# Mutating a minibinder against a Sporomusaceae phosphoribosyltransferase

The starting design was a helical minibinder of 72 residues, and the model could not settle on where it sat on its target, a phosphoribosyltransferase from Sporomusaceae. Every structure and effect on binding described here was computed rather than measured.

Target sequence: MFDDRTHAGKLLAEKLATLALKSPYILAVPRGGLAVAAPIAAKLQANMAVLIAKKIGHPLNPEVAIGAIMPDGSLIHDNQYVSGIGVKQDSFDQLTAKAREIFDQRVKAYEALIVKIHEVRGQDIIIVDDGIATGYTIRAAVKWLQKWNPASIIVAVPVAPNDVTRKLREAQVRVVCMDERDVFQAVGSYYKNFEQMTDAEALEYHRFAPNAIVRL

Starting binder: HLTLGQQVDRFQADARVAVVELRALRAAGLTPATYARMRELKREYKAKHPPKFDFFLDVLFARFSSASSDSD

A model of the two together, with the target as the first chain:
């Protein structure tokens, strides 16, 4: 049980420091991931950017992911899977357009802080969130990042299901997780305080990062 | 009373001042007196800010006392 996102981030920061990463670069998933990432960025003296992606859900069952929009606006999907579950191309294109509208609005909130693909090459990328439920968006983001030759990819979260952490490790991703659960509930159930935050509040956690405070 | 943004503004300004002070202390030599002054300075900055900033101050000050083991 974590007290709050800052407490969870402190615990992750200590664990990540033991890896002695040469070129850490943090990608925080808003909103809660920014609060978790702030102590990590301070401890590692790492730059932080924001990772925004948008899952595209099945029209009849939105919990089923059929694709995702990546931070650069590119689309990741499996055409054979989409076709195999009966989603026609016209329907997929309409769903993608709707997801892109939502994606564009979220991008406006974080604009200059959103990761640029040229910043990825050669870095030890640390994707940070306050927890993982299904993991589709994080796994899609990993595939997207792998195209751009990072030195490594780490997923750092306080809590995640064992099946998701296993899939990530099988994809050559290092996982730093404080609590890997066999029976997973909602992410917030693992926190004493899991308050909703605005984008404005989340952005203030980026300002905790040491590169905004200290150049050593 | 203060917004999170205002709290962060105040902390960032003080952190920049703290770095200047810490650089001067390290340049003067790492002696028992300068370590004592660094510990006192850290307590002074912690008292000025909400507890949520304590971890960030601990990290900042540790960077300048690398010759000490923090065994005190």
């Amino acid at each position: 049980m974590f007290d709050d996102r800052t407490h969870a981030g402190k615990l992750l920061a200590e664990k990540l420091a033991t890896l002695a990463l040469k070129s850490p670069y943090i990608l925080a998933v808003p909103r809660g991931g920014l609060a978790v990432a702030a102590p990590i960025a301070a401890k590692l003296q790492a730059n932080m950017a924001v990772l925004i992606a948008k899952k595209i859900g099945h029209p009849l069952n939105p919990e089923v992911a059929i694709g995702a929009i990546m931070p650069d606006g590119s689309l990741i999907h499996d055409n054979q899977y989409v076709s195999g579950i009966g989603v026609k191309q016209d329907s997929f294109d309409q769903l993608t357009a709707k997801a892109r509208e939502i994606f564009d609005q979220r991008v406006k909130a974080y604009e200059a802080l959103i990761v640029k693909i040229h910043e990825v090459r050669g870095q030890d990328i640390i994707i940070v969130d306050d927890g993982i439920a299904t993991g589709y968006t994080i796994r899609a983001a990993v595939k997207w990042l792998q195209k751009w030759n990072p030195a490594s990819i780490i997923v750092a979260v306080p809590v995640a299901p064992n099946d998701v952490t296993r899939k990530l490790r099988e994809a050559q991703v290092r996982v730093v997780c404080m609590d890997e659960r066999d029976v997973f509930q909602a992410v917030g159930s693992y926190y004493k305080n899991f308050e909703q935050m605005t984008d404005a509040e989340a952005l203030e956690y980026h300002r905790f990062a040491p590169n905004a405070i200290v150049r050593l | 009373h203060l917004t999170l943004g205002q709290q962060v503004d105040r902390f960032q300004a003080d952190a920049r001042v703290a770095v200047v002070e810490l650089r001067a202390l390290r340049a003067a030599g790492l002696t028992p007196a300068t370590y004592a002054r660094m510990r006192e300075l850290k307590r002074e900055y912690k008292a000025k800010h909400p507890p949520k900033f304590d971890f960030f101050l601990d990290v900042l000050f540790a960077r300048f006392s690398s010759a000490s083991s923090d065994s005190d």

Each mutant was made from the best binder so far, the parent, and compared with it.

## V8→E and F55→Y

The calculation disfavored V8→E with F55→Y. These put a charge on the binder's first helix and a hydroxyl on its third, but neither parent nor mutant docked reliably, so contacts could not explain the loss.

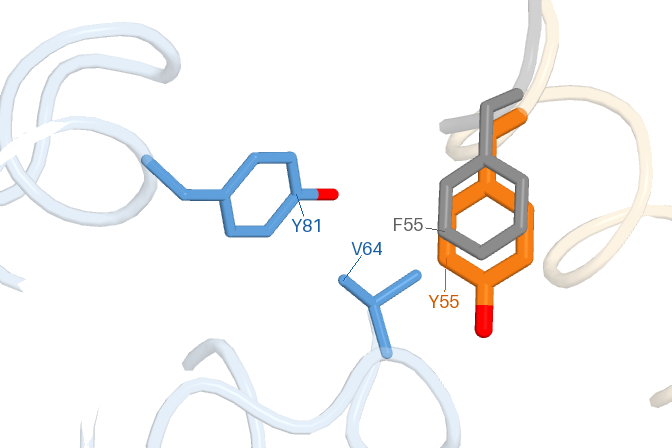
F55→Y near target V64 and Y81, with the old side chain gray, the new one orange and target residues blue. Only one of the repeated predictions is pictured each time, with dashes for its possible hydrogen bonds; the text counts only contacts that most of the models share.

## V8→Y, F53→W, R63→N and F64→M

A mutant carrying V8→Y, F53→W, R63→N and F64→M was predicted to bind more weakly. Larger aromatics at positions 8 and 53 offered more surface to bury, yet no definite interface formed.

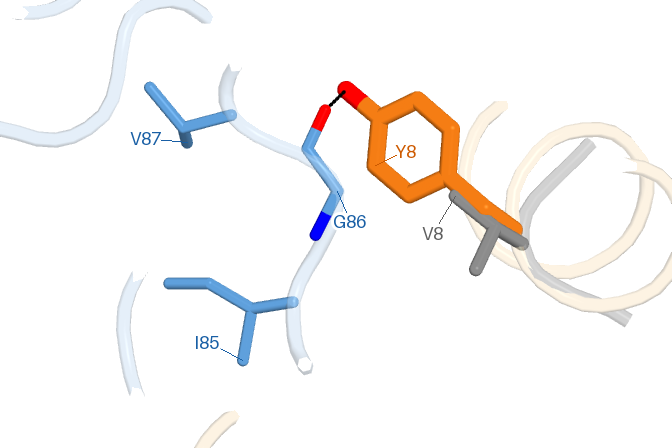
V8→Y with target I85, G86 and V87.

## G5→N and R16→Y

Together, G5→N and R16→Y made binding less likely, by the model. The first helix gained an amide and traded a positive charge for a ring, while the binder's placement stayed uncertain.

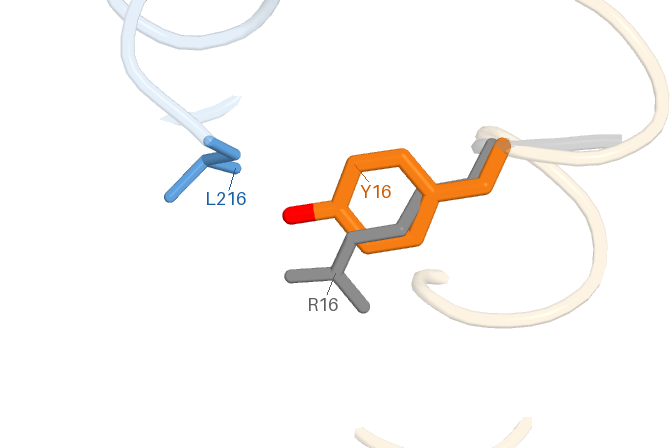
R16→Y beside target L216.

## D9→L, A15→L, R23→K and F56→I

The combination of D9→L, A15→L, R23→K and F56→I was disfavored by the calculation. The leucines made the first helix greasier, but in this company extra hydrophobicity did not locate a site.

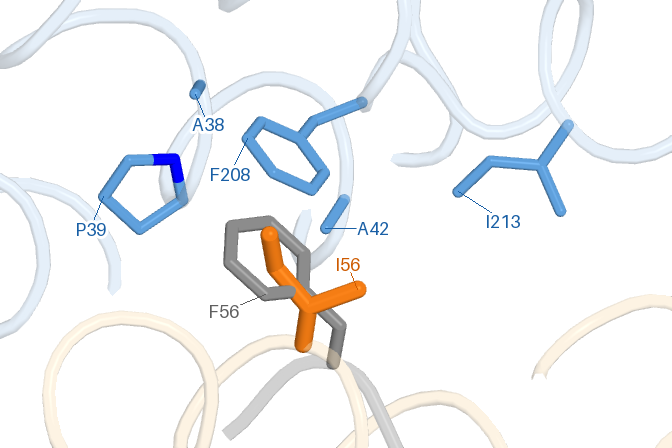
F56→I among target A38, P39, A42, F208 and I213.

## A15→L, K52→Y, F56→M and R63→K

With A15→L, K52→Y, F56→M and R63→K, predicted binding weakened. Most of the change fell on the third helix, and there were no dependable contacts from which to assign blame.

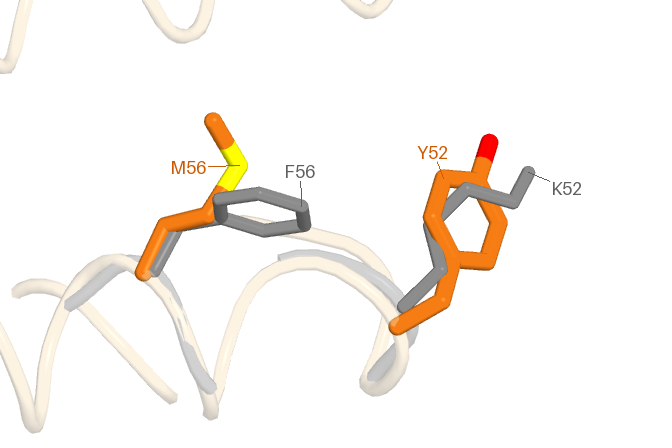
F56→M and K52→Y, with no target residue close enough to draw.

## L60→I

L60→I left predicted binding about the same, and the parent was retained. Moving the branch point of this third-helix side chain preserved its size and hydrophobicity, and the docking remained unresolved.

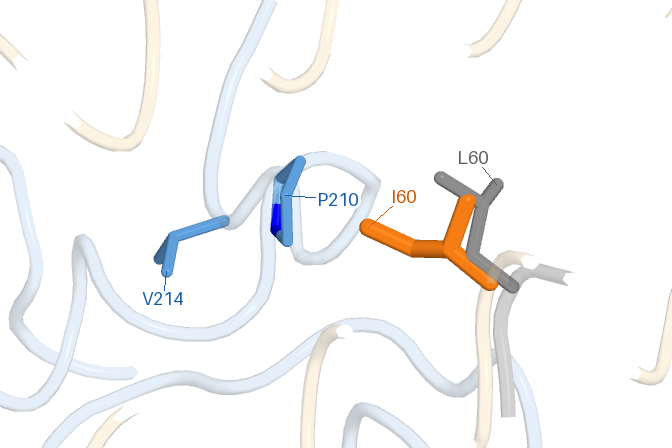
L60→I with target P210 and V214.

## K52→R and R63→V

The model rated the K52→R and R63→V mutant less likely to bind. One mutation conserved a positive charge on the third helix and the other removed one, without yielding a convincing complex.

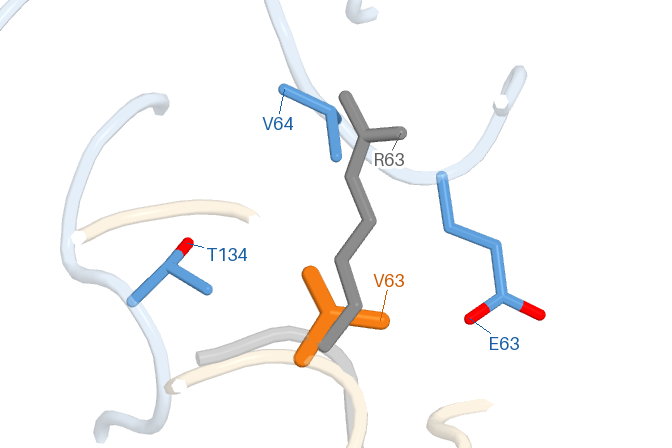
Binder R63→V near target E63, V64 and T134.

## F53→H, F56→Y, R63→V and F64→V

Weaker binding was predicted for F53→H, F56→Y, R63→V and F64→V. Phenylalanines on the third helix became smaller or more polar, and valine generally suits helices poorly, but without a trustworthy placement the cause stayed open.

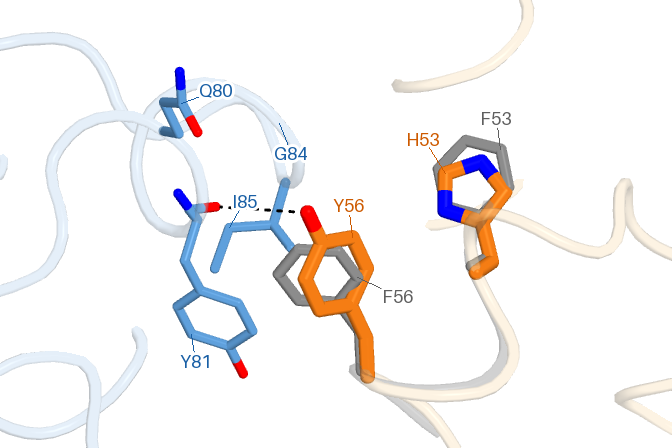
F56→Y and F53→H with target Q80, Y81, G84 and I85.

## L4→R and F64→R

Pairing L4→R with F64→R was disfavored by the calculation. Hydrophobic residues on the first and third helices became charged, and the binder still had no clear seat. The starting design remained the parent.

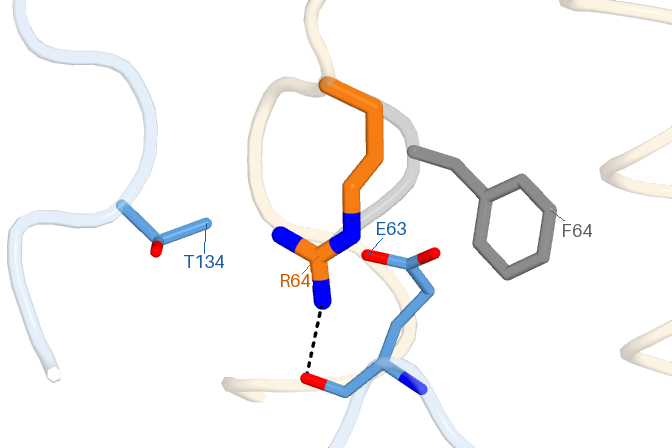
Binder F64→R near target E63 and T134.

## V8→I

V8→I made the binder far more likely to bind, by the model, and this mutant became the parent. Where the valine version had no settled position, I8 on the first helix now lay against E204, R207 and F208, on a helix near the target's C terminus.

Isoleucine is only one carbon larger than valine. That carbon plausibly improved the fit against the target's phenyl ring and the aliphatic stems of its charged neighbors. Glutamate and tyrosine had produced no such docking, although both had come with other mutations.

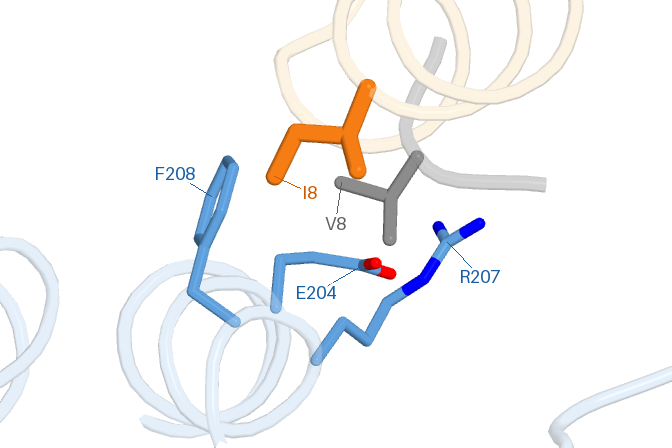
V8→I with target E204, R207 and F208.

## G5→D, K52→I, F55→V and F56→M

The set G5→D, K52→I, F55→V and F56→M was strongly disfavored by the calculation, and the defined docking vanished. In the parent, G5 had grazed target E204 and R207, and K52 had rested on target T6. Binder F55 had covered target K10, A13, P39 and K43, while binder F56 had reached A38, P39, A42 and F208.

Removing both rings may have undermined the third helix's hold, and an aspartate near target E204 could have been repelled. These possibilities could not be separated.

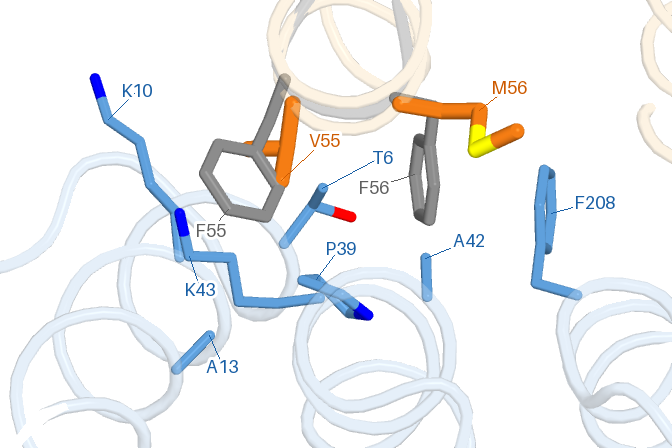
F56→M and F55→V with target T6, K10, A13, P39, A42, K43 and F208.

## L4→I and F53→W

The mutant with L4→I and F53→W was predicted to bind more tightly and took over as parent. Binder L4 had touched target E201, E204 and Y205, whereas I4 kept only Y205. At binder position 53, tryptophan preserved the contact with target F208 and extended to Y205. Elsewhere, binder K52 gained a hydrogen bond to target Y205, and F56 picked up target T6.

The broader ring and these nearby gains may have outweighed the reduced reach at position 4, but neither mutation was tested alone.

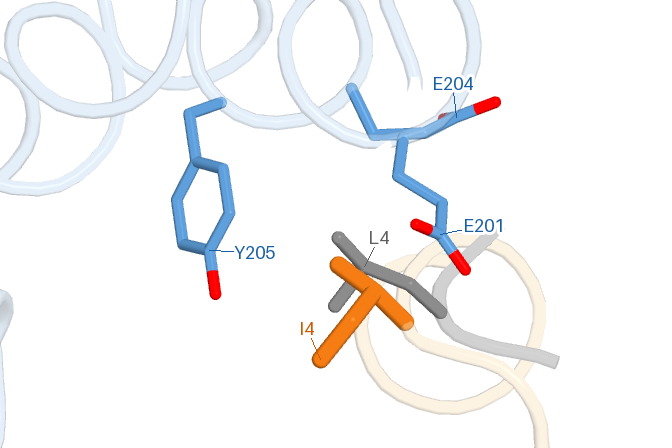
L4→I beside target E201, E204 and Y205.

## I4→W, W53→I, F55→Y and F56→M

Predicted binding fell sharply with I4→W, W53→I, F55→Y and F56→M, so the parent stood. All had been interface positions: I4 met target Y205, W53 met Y205 and F208, and F55 and F56 spread over the target surface around P39.

The mutant could no longer be placed reliably. Tryptophan might have crowded position 4, or the hydroxyl of Y55 might have been costly to bury. This collapse and the earlier one both involved replacing F55 alongside F56→M, which was suggestive but isolated neither.

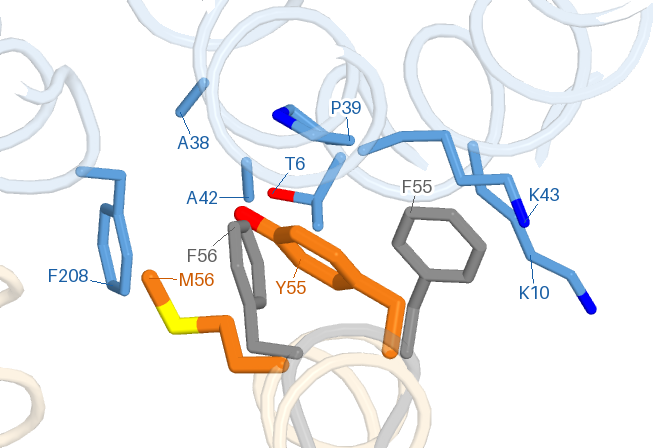
F55→Y and F56→M with target T6, K10, A38, P39, A42, K43 and F208.

## I4→L, Q12→F, Y35→R and F56→A

The calculation favored I4→L, Q12→F, Y35→R and F56→A, and all were carried forward. The restored L4 regained target E201 and E204. Binder Q12 had hydrogen-bonded to target R207, including its backbone, while F12 instead nestled against F208, A212 and L216, a nonpolar patch suited to a ring. Position 35, on the second helix, made no persistent target contact before or after. Of the broad footprint of F56, alanine kept only target F208.

The binder also shifted. Its V19 met target L216, R23 hydrogen-bonded to that residue's backbone, and K52 made a backbone hydrogen bond to target T6. Meanwhile, binder F55 left target A13 and K43, and V59 also left K43. A better grip on the target's C terminus probably offset these losses, though no single mutation could be credited.

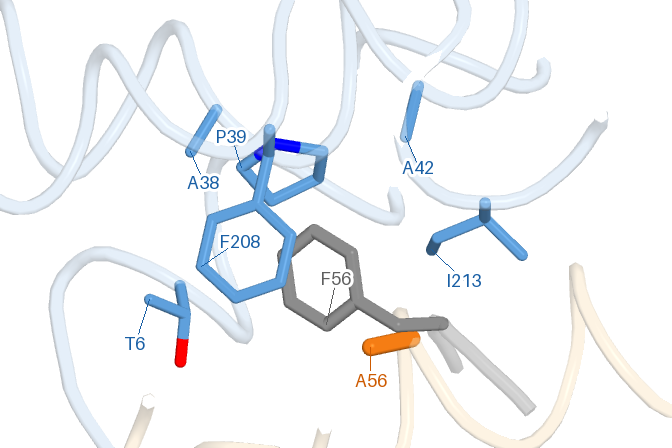
F56→A with target T6, A38, P39, A42, F208 and I213.

## W53→L and V59→I

Tighter binding was predicted for W53→L with V59→I, and both were kept. Binder L53 held on to target F208 but gave up Y205, and the hydrogen bond from binder K52 to Y205 disappeared. I59 touched target A42 and I213, just as valine had. The larger side chain may have filled that space better, but the contacts alone did not explain the gain.

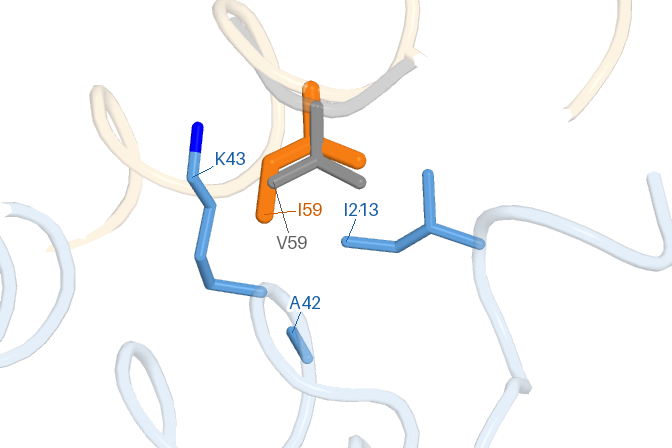
V59→I near target A42, K43 and I213.

## What this target wants from a binder

That last mutant was the best overall, with a confidently modelled interface, and was predicted to be far more likely to bind than the start. It carried V8→I, Q12→F, Y35→R, F53→L, F56→A and V59→I.

Final binder: HLTLGQQIDRFFADARVAVVELRALRAAGLTPATRARMRELKREYKAKHPPKLDFALDILFARFSSASSDSD

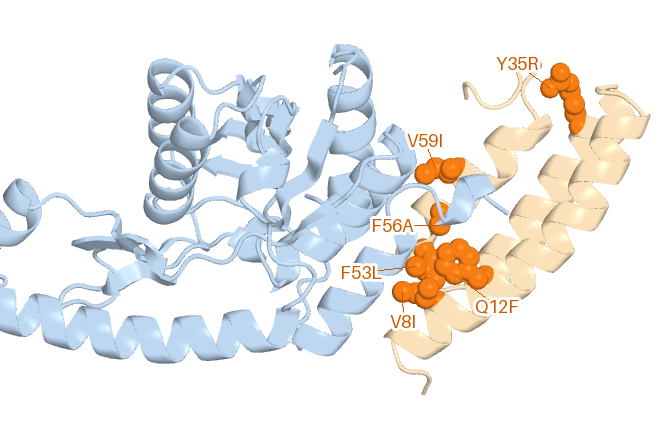
The final complex, with the target pale blue, the binder pale orange and side chains that differ from the start as orange spheres.

The predictions favored surrounding target F208 with hydrophobic side chains: I8, F11 and F12 from the binder's first helix, and L53, F55 and A56 from its third. Isoleucine at position 8 had the clearest support, as the only gain traced to a single mutation. The best design also placed L4 against target E201, E204 and Y205, and the aliphatic I59 and L60 against target I213, while F55 extended to target T6, K10, A38 and P39. Positions 53 and 56 did not need rings in this setting, where leucine and alanine served.

Polar contacts bordered this modelled core. Binder D9 and D58 formed salt bridges with target R207 and K10, respectively, and G5 made a backbone hydrogen bond to R207. Binder arginines held the target's terminal backbone, R23 at L216 and R63 at I213, V214 and L216.

The predictions argued against a charged or aromatic residue at binder position 4 or 8, and against replacing F55 or R63. Those cautions are tentative, since each came from mutants carrying several mutations, many of them made before the binder had a defined site.